# Nanobody substitutions against mouse group 10 secretory phospholipase A2

The target is mouse group 10 secretory phospholipase A2: GLLELAGTLDCVGPRSPMAYMNYGCYCGLGGHGEPRDAIDWCCYHHDCCYSRAQDAGCSPKLDRYPWKCMDHHILCGPAENKCQELLCRCDEELAYCLAGTEYHLKYLFFPSILCEKDSPKCN

The starting nanobody (VHH) is: QVQLVESGGGLVQAGGSLRLSCAASGFNIRRHLSAWYRQAPGKQRELVAAIDNRGIPNYADFVKGRFTISRGNAKNTVYLQMNSLSVEDTAVYYCATLVPEVPLIGTVYWGQGTQVTVSS

Predicted starting complex, target first:
Amino acid sequence: GLLELAGTLDCVGPRSPMAYMNYGCYCGLGGHGEPRDAIDWCCYHHDCCYSRAQDAGCSPKLDRYPWKCMDHHILCGPAENKCQELLCRCDEELAYCLAGTEYHLKYLFFPSILCEKDSPKCN
Amino acid sequence: QVQLVESGGGLVQAGGSLRLSCAASGFNIRRHLSAWYRQAPGKQRELVAAIDNRGIPNYADFVKGRFTISRGNAKNTVYLQMNSLSVEDTAVYYCATLVPEVPLIGTVYWGQGTQVTVSS
Repeated sequence: GLLELAGTLDCVGPRSPMAYMNYGCYCGLGGHGEPRDAIDWCCYHHDCCYSRAQDAGCSPKLDRYPWKCMDHHILCGPAENKCQELLCRCDEELAYCLAGTEYHLKYLFFPSILCEKDSPKCN
Repeated sequence: QVQLVESGGGLVQAGGSLRLSCAASGFNIRRHLSAWYRQAPGKQRELVAAIDNRGIPNYADFVKGRFTISRGNAKNTVYLQMNSLSVEDTAVYYCATLVPEVPLIGTVYWGQGTQVTVSS
């Protein structure tokens, strides 16, 4: 769920989870167009990951899953079902993806009108 | 109701200074991501400065150390101190704040804007 997403992002860092709530074309609630930078690509791939989980019958924004923060690393599990495993992996991948990025202030609160109509295909 | 009201704009000579204020009502500005944007006639709106929920400021490259964003929690207000102004700084300045509703989902609210005009 979104609680775990916020916690996992906070565990790894480098910045507050709030920094991604409205960034580029994909960070926040869904989106379209060409991802603007490395952060936006991380969010794009995470959106794809959530789409795959939804197709498998999971509820990415609501489903709870077990995890721990250990020395800025995410330890997923122990999972009781496939959704818990899938969702923790989605959020883990995002957290590590974002950790290696430079933040570009010009993409904060980026207007959706500037995002193209077509999106890259997931995988 | 959430509202943001900008003030402090006006006419100033090049090299001069202005302090913009963005007064928030309907929520506490504390711990919120806030930003100042500007829009000159015929141009796209562009970010000027942001202050995150932890109080860390960030600036657009064109600011070049001339502006300072800050937050006055007691006054529920975000400020933009603008020094060494030039004609290129002439624009309507808008404040915006992200107000979280649940973890990682929130609404961006915008003020009405305040005009800054820099004369040579």

The site has three parts. Binder CDR3 lies on a hydrophobic surface that includes target Leu2, Leu3, Leu5, Ala6, Pro17 and Met21. CDR2 meets a polar edge at target Asp10 and Ser16, beside Met18. Residues from the framework and CDRs cover a second hydrophobic patch at target Leu105, Leu108 and Phe109.

The structures and the effects on binding are a prediction model's presumably sensible guesses, and none is measured. Numbering is sequential along each chain and follows no antibody scheme. Each trial modifies the baseline, meaning the best design so far.

## CDR2 and the polar edge

Trial 1 changes binder Asn53 to Asp, and the predicted effect is strongly positive. Both side chains hydrogen-bond to target Ser16 and rest against Met18, while binder Leu47 gains a contact with target Leu108. Asp has nearly the shape of Asn, so its charge may help by making it a better acceptor for that bond. Asp53 enters the baseline.

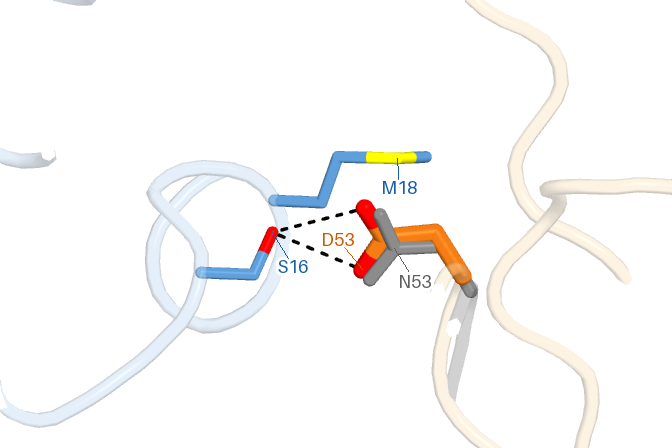
Binder Asn53 to Asp beside target Ser16 and Met18, with the old side chain gray, the new one orange and target residues blue. Only one of the repeated predictions is pictured each time, with dashes for its possible hydrogen bonds; the discussion ignores those that don't recur across predictions.

Trial 2 combines binder Arg54 to Leu with Tyr59 to Leu. The predicted effect is negative, and neither is kept. Arg54 forms a salt bridge with target Asp10 and leans on Ser16, whereas Leu finds no stable partner. Binder position 59 only grazes target Leu105 either way, so the lost charge pair is the likelier cause.

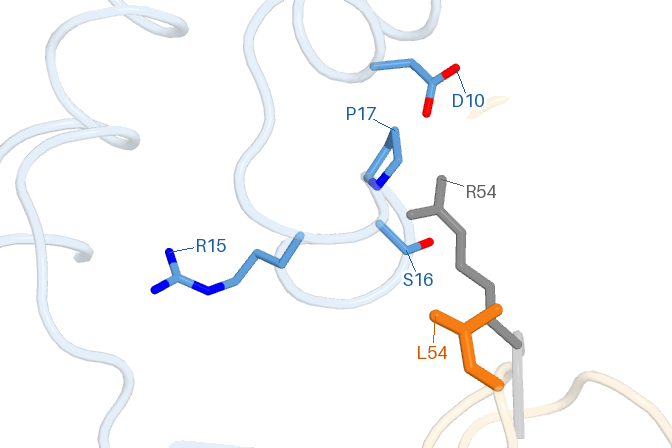
Binder Arg54 to Leu, with target Asp10, Arg15, Ser16 and Pro17.

In trial 3, binder Leu33 to Asn and Arg54 to Gln have a strongly negative predicted effect. Leu33 touches target Met18, Leu108 and Phe109, but polar Asn keeps only Phe109. Neutral Gln54 loses the salt bridge, and binder Asp53 lets go of target Ser16 and Met18. New contacts from binder Tyr37 to target Phe109 and Pro111 apparently cannot offset damage in both regions.

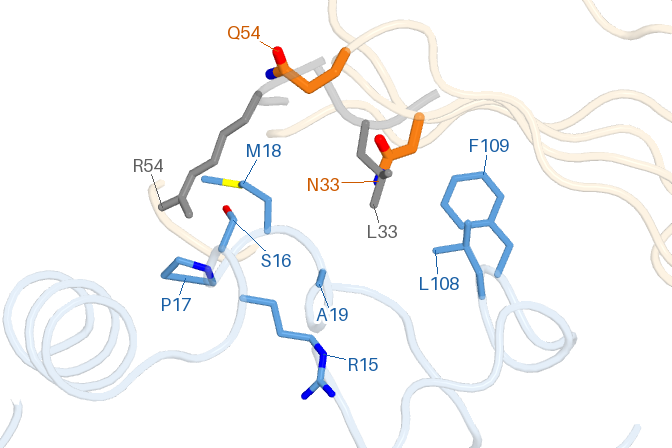
Binder Leu33 to Asn and Arg54 to Gln, with target residues including Ser16, Met18, Leu108 and Phe109.

## The two hydrophobic surfaces

Trial 4 takes binder Leu33 to Val and Asn58 to Leu, with a strongly negative predicted effect. Val33 keeps the same partners, and Leu58 adds target Tyr103 to the existing contact with target Leu105, so the contacts do not explain the drop. The shorter Val may fit loosely, or binder position 58 may need its polar group.

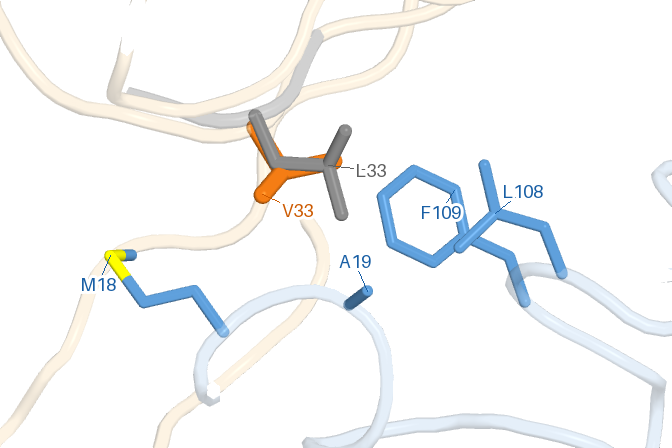
Binder Leu33 to Val among target Met18, Ala19, Leu108 and Phe109.

Binder His32 to Asn, Leu98 to Phe and Leu104 to Ile make up trial 5. The predicted effect is strongly negative. In the baseline, Leu98 sits against target Met18, Met21 and Phe109, and Leu104 against target Leu5, Ala6, Pro17 and Met21, while His32 merely brushes target Met18. The variant cannot be placed reliably on the target, so its contacts are unknown. Reshaping both well-surrounded leucines could spoil the fit.

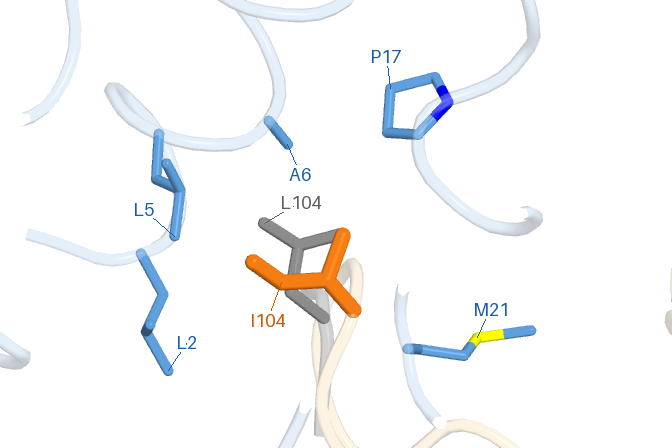
Binder Leu104 to Ile, with target Leu2, Leu5, Ala6, Pro17 and Met21.

Trial 6 is a single substitution, binder Asn58 to Val, and its predicted effect is strongly negative. Val still touches target Leu105, but binder Leu47 loses target Leu108. A hydrophobic neighbor does not automatically call for a hydrophobic side chain. Removing the amide, or adding a branch close to the backbone, may shift how this face sits.

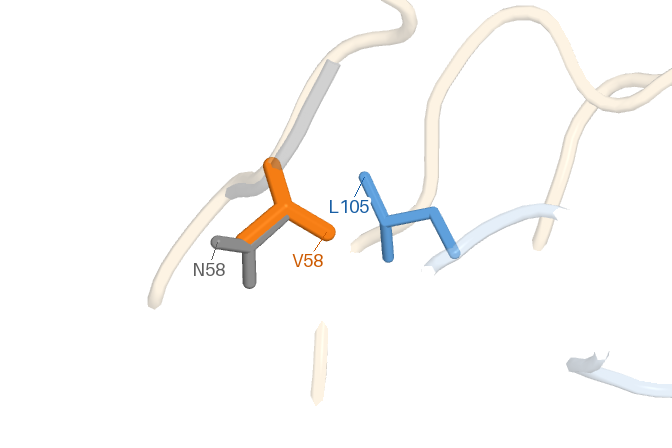
Binder Asn58 to Val next to target Leu105.

Trial 7 pairs binder Leu33 to Ile with Ile105 to Leu. Here the predicted effect is negative. Ile33 retains target Met18, Leu108 and Phe109, and the binder's new Leu105 retains target Leu2 and Leu29. However, binder Leu47 again loses target Leu108. These substitutions only move a branch point, which suggests that shape matters even at equal size.

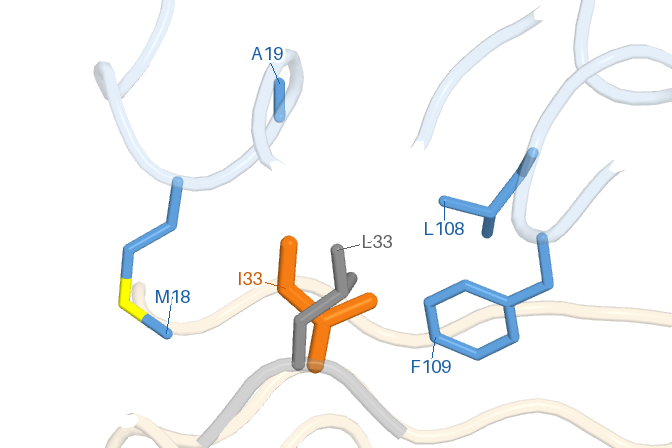
Binder Leu33 to Ile, with target Met18, Ala19, Leu108 and Phe109.

For trial 8, binder Arg31 to Leu and Pro103 to Met, the predicted effect is strongly negative. Binder position 31 skims target Met18 before and after. Pro103 lies on target Leu2 and Leu3, and Met trades Leu3 for Ala6. Proline also restricts the backbone, so replacing it may loosen CDR3, though that substitution is not tested alone.

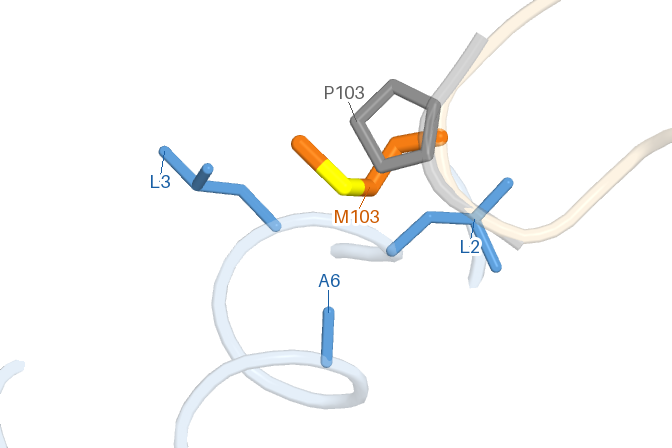
Binder Pro103 to Met near target Leu2, Leu3 and Ala6.

Trial 9 brings binder Pro57 to Ser, Asn58 to Glu and Pro103 to Val, for a negative predicted effect. Position 57 has no lasting contact in either form. Glu58 keeps target Leu105 and Val103 keeps target Leu2 and Leu3, but binder Pro100 loses target Met21. Looser loops or the added charge could be responsible.

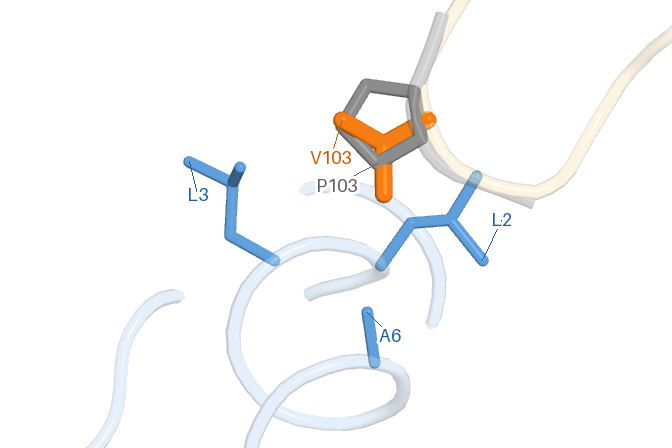
Binder Pro103 to Val near target Leu2, Leu3 and Ala6.

Trial 10 changes binder His32 to Asn and Asn58 to Gln. The predicted effect is positive, and both join Asp53 in the baseline. The contacts offer no clear reason: Asn32 still only brushes target Met18, and Gln58 still rests on target Leu105. Gln retains the neutral amide that Leu, Val and Glu lack, and its extra reach may improve the fit, but Asn32 could also account for the gain.

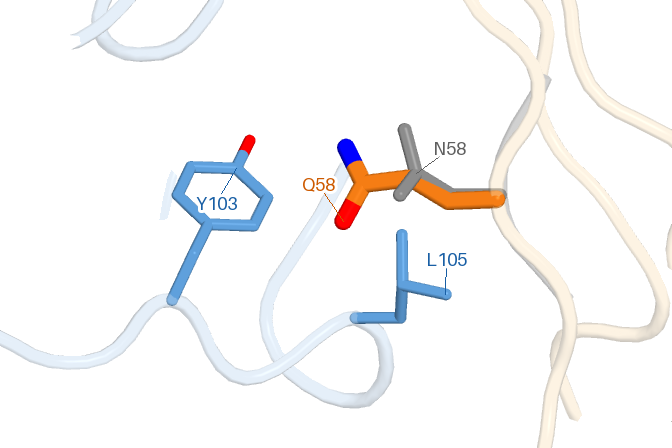
Binder Asn58 to Gln, with target Tyr103 and Leu105.

## Around target Met18 and Phe109

In trial 11, binder Pro100 to Phe and Leu104 to Val give a strongly negative predicted effect. Baseline Pro100 lies against target Met18 and Met21, and binder Leu104 shares the Met21 contact. No dependable binding arrangement emerges for the variant. Plausibly, Phe is too bulky for the proline's place, Val is too short for the leucine's, or both.

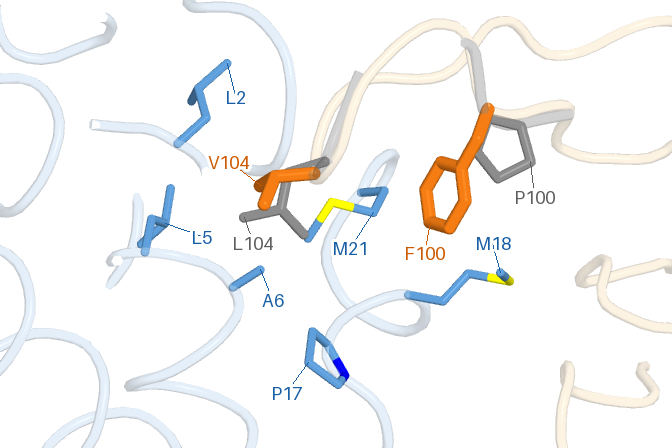
Binder Leu104 to Val and Pro100 to Phe, with target residues including Leu5, Pro17, Met18 and Met21.

Trial 12 combines binder Ile29 to Val, Arg31 to Tyr and Asp53 to Asn, and the predicted effect is negative. Binder position 29 has no firm target contact, Tyr31 hardly reaches target Met18, and Asn53 keeps target Ser16 and Met18. Although the contacts are unchanged, this reverses trial 1, so the result fits a preference for the carboxylate at 53.

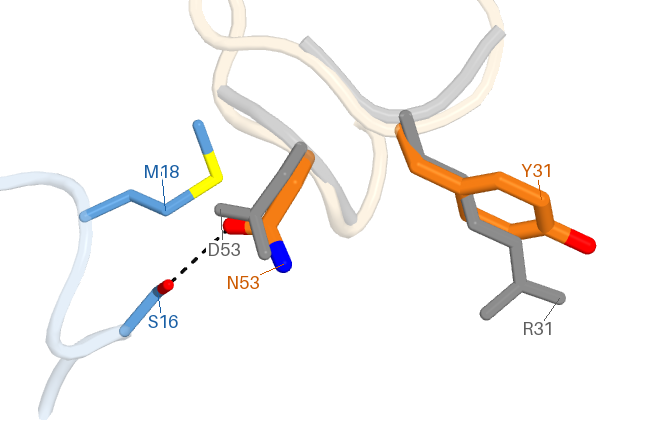
Binder Asp53 to Asn and Arg31 to Tyr beside target Ser16 and Met18.

Binder Arg31 to Met and Ala35 to Met come next, in trial 13. Their predicted effect is negative. Position 31 remains peripheral. Ala35 only lightly touches target Leu108 and Phe109 in this baseline, while Met presses against Phe109. Binder Leu33 and Tyr37 both lose that ring, and Tyr37 also loses its hydrogen bond to the target Leu108 backbone. The larger side chain seems to displace its neighbors, at a cost that new hydrogen bonds from binder Asp52 and Arg54 to the target backbone do not repay.

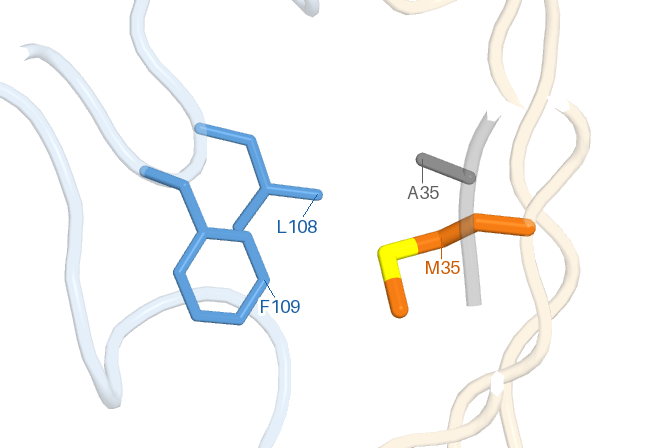
Binder Ala35 to Met, with target Leu108 and Phe109.

## CDR3 and the target's N-terminal helix

Trial 14 takes binder Arg31 to Leu, Asp53 to Gly and Leu104 to Ile. The predicted effect is strongly negative. Leu31 stays marginal, while Gly53 gives up the hydrogen bond to target Ser16 and the packing against Met18. Ile104 keeps target Leu5 and Pro17 and gains Leu2, but loses Ala6 and Met21. Either set of losses could explain the result.

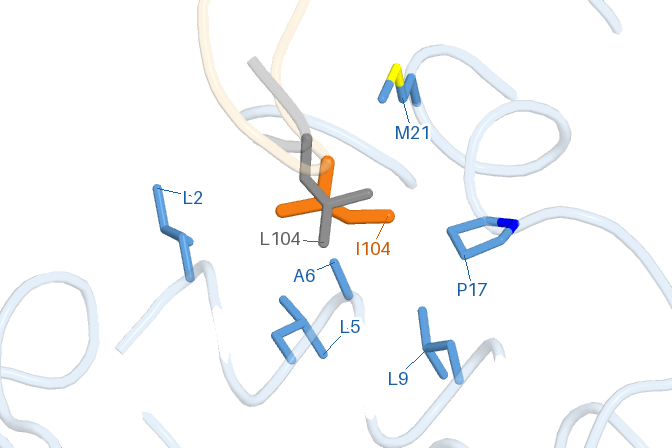
Binder Leu104 to Ile among target Leu2, Leu5, Ala6, Leu9, Pro17 and Met21.

With binder Leu33 to Ile, Thr97 to Gln and Leu104 to Ile, trial 15 also has a strongly negative predicted effect. Ile33 loses target Leu108, and position 97 loses its faint touch on target Phe109. Ile104 again exchanges target Ala6 and Met21 for Leu2, while binder Leu98 loses target Met18 and binder Pro100 loses target Met21. Branching at the beta carbon may suit position 104 poorly, although it never appears without other substitutions.

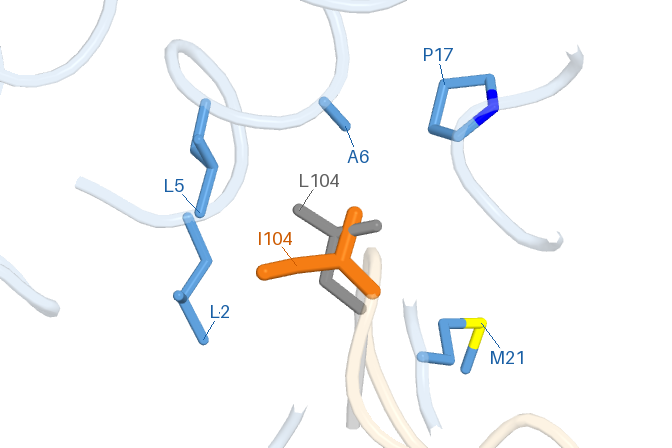
Binder Leu104 to Ile beside target Leu2, Leu5, Ala6, Pro17 and Met21.

Trial 16 combines binder Arg31 to Glu, Glu101 to Ile and Leu104 to Met. The predicted effect is positive, and all three enter the baseline. Met104 keeps target Leu5, Ala6, Pro17 and Met21, perhaps because its flexible, unbranched chain adapts to that surface. Glu31 just grazes target Met18, as Arg does, and position 101 has no stable partner either way. Their altered charges may still matter, so the credit cannot be assigned.

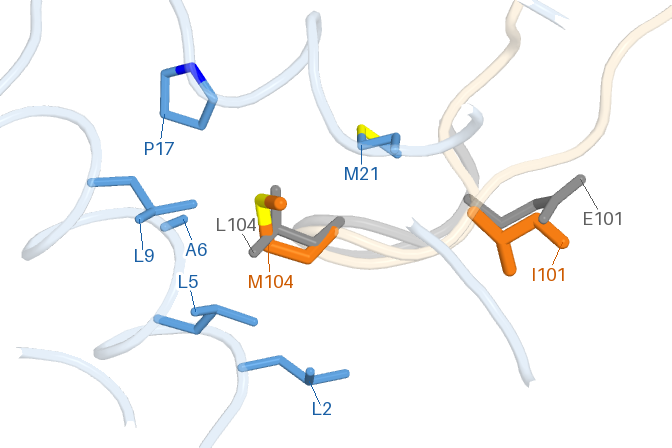
Binder Leu104 to Met and Glu101 to Ile, with target residues including Leu5, Ala6, Pro17 and Met21.

Trial 17 changes binder Arg30 to Ser and Val102 to Ile. The predicted effect is roughly neutral, and the baseline stands. Neither side chain at position 30 holds a target contact, and both at 102 only skim target Leu2, which probably leaves little to gain or lose.

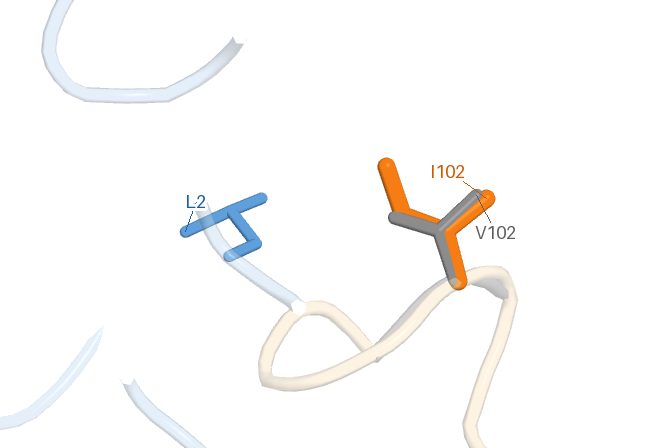
Binder Val102 to Ile next to target Leu2.

## The interface as a whole

The best design comes from trial 16: QVQLVESGGGLVQAGGSLRLSCAASGFNIRENLSAWYRQAPGKQRELVAAIDDRGIPQYADFVKGRFTISRGNAKNTVYLQMNSLSVEDTAVYYCATLVPIVPMIGTVYWGQGTQVTVSS

It carries Arg31 to Glu, His32 to Asn, Asn53 to Asp, Asn58 to Gln, Glu101 to Ile and Leu104 to Met. Relative to the start, the predicted effect is strongly positive, and the interface is modelled with confidence.

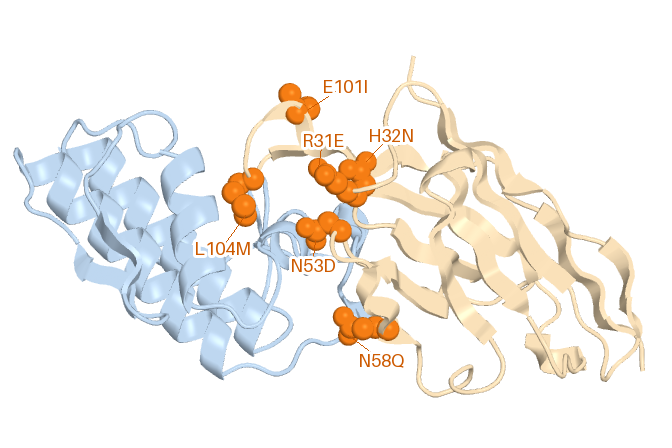
The final complex, with the target pale blue, the binder pale orange and side chains that differ from the start as orange spheres.

At the polar edge, the predictions favor binder Asp53 against target Ser16, the only gain traced to a single substitution, and binder Arg54 paired with target Asp10.

Over target Leu105, Leu108 and Phe109, they favor Leu at binder position 33, a neutral amide such as Gln at 58, and a small residue at 35. The framework contacts of binder Tyr37 and Leu47 appear worth preserving.

In CDR3, they favor a hydrophobic surface built from binder Leu98, Pro100, Pro103 and Ile105, with Met or Leu at 104 reaching target Ala6 and Met21.

They argue against Val at binder position 58 and, with less certainty because those substitutions come in groups, against beta-branched residues at 33 or 104, added bulk at 35, 98 or 100, and loss of the CDR3 prolines or the salt bridge.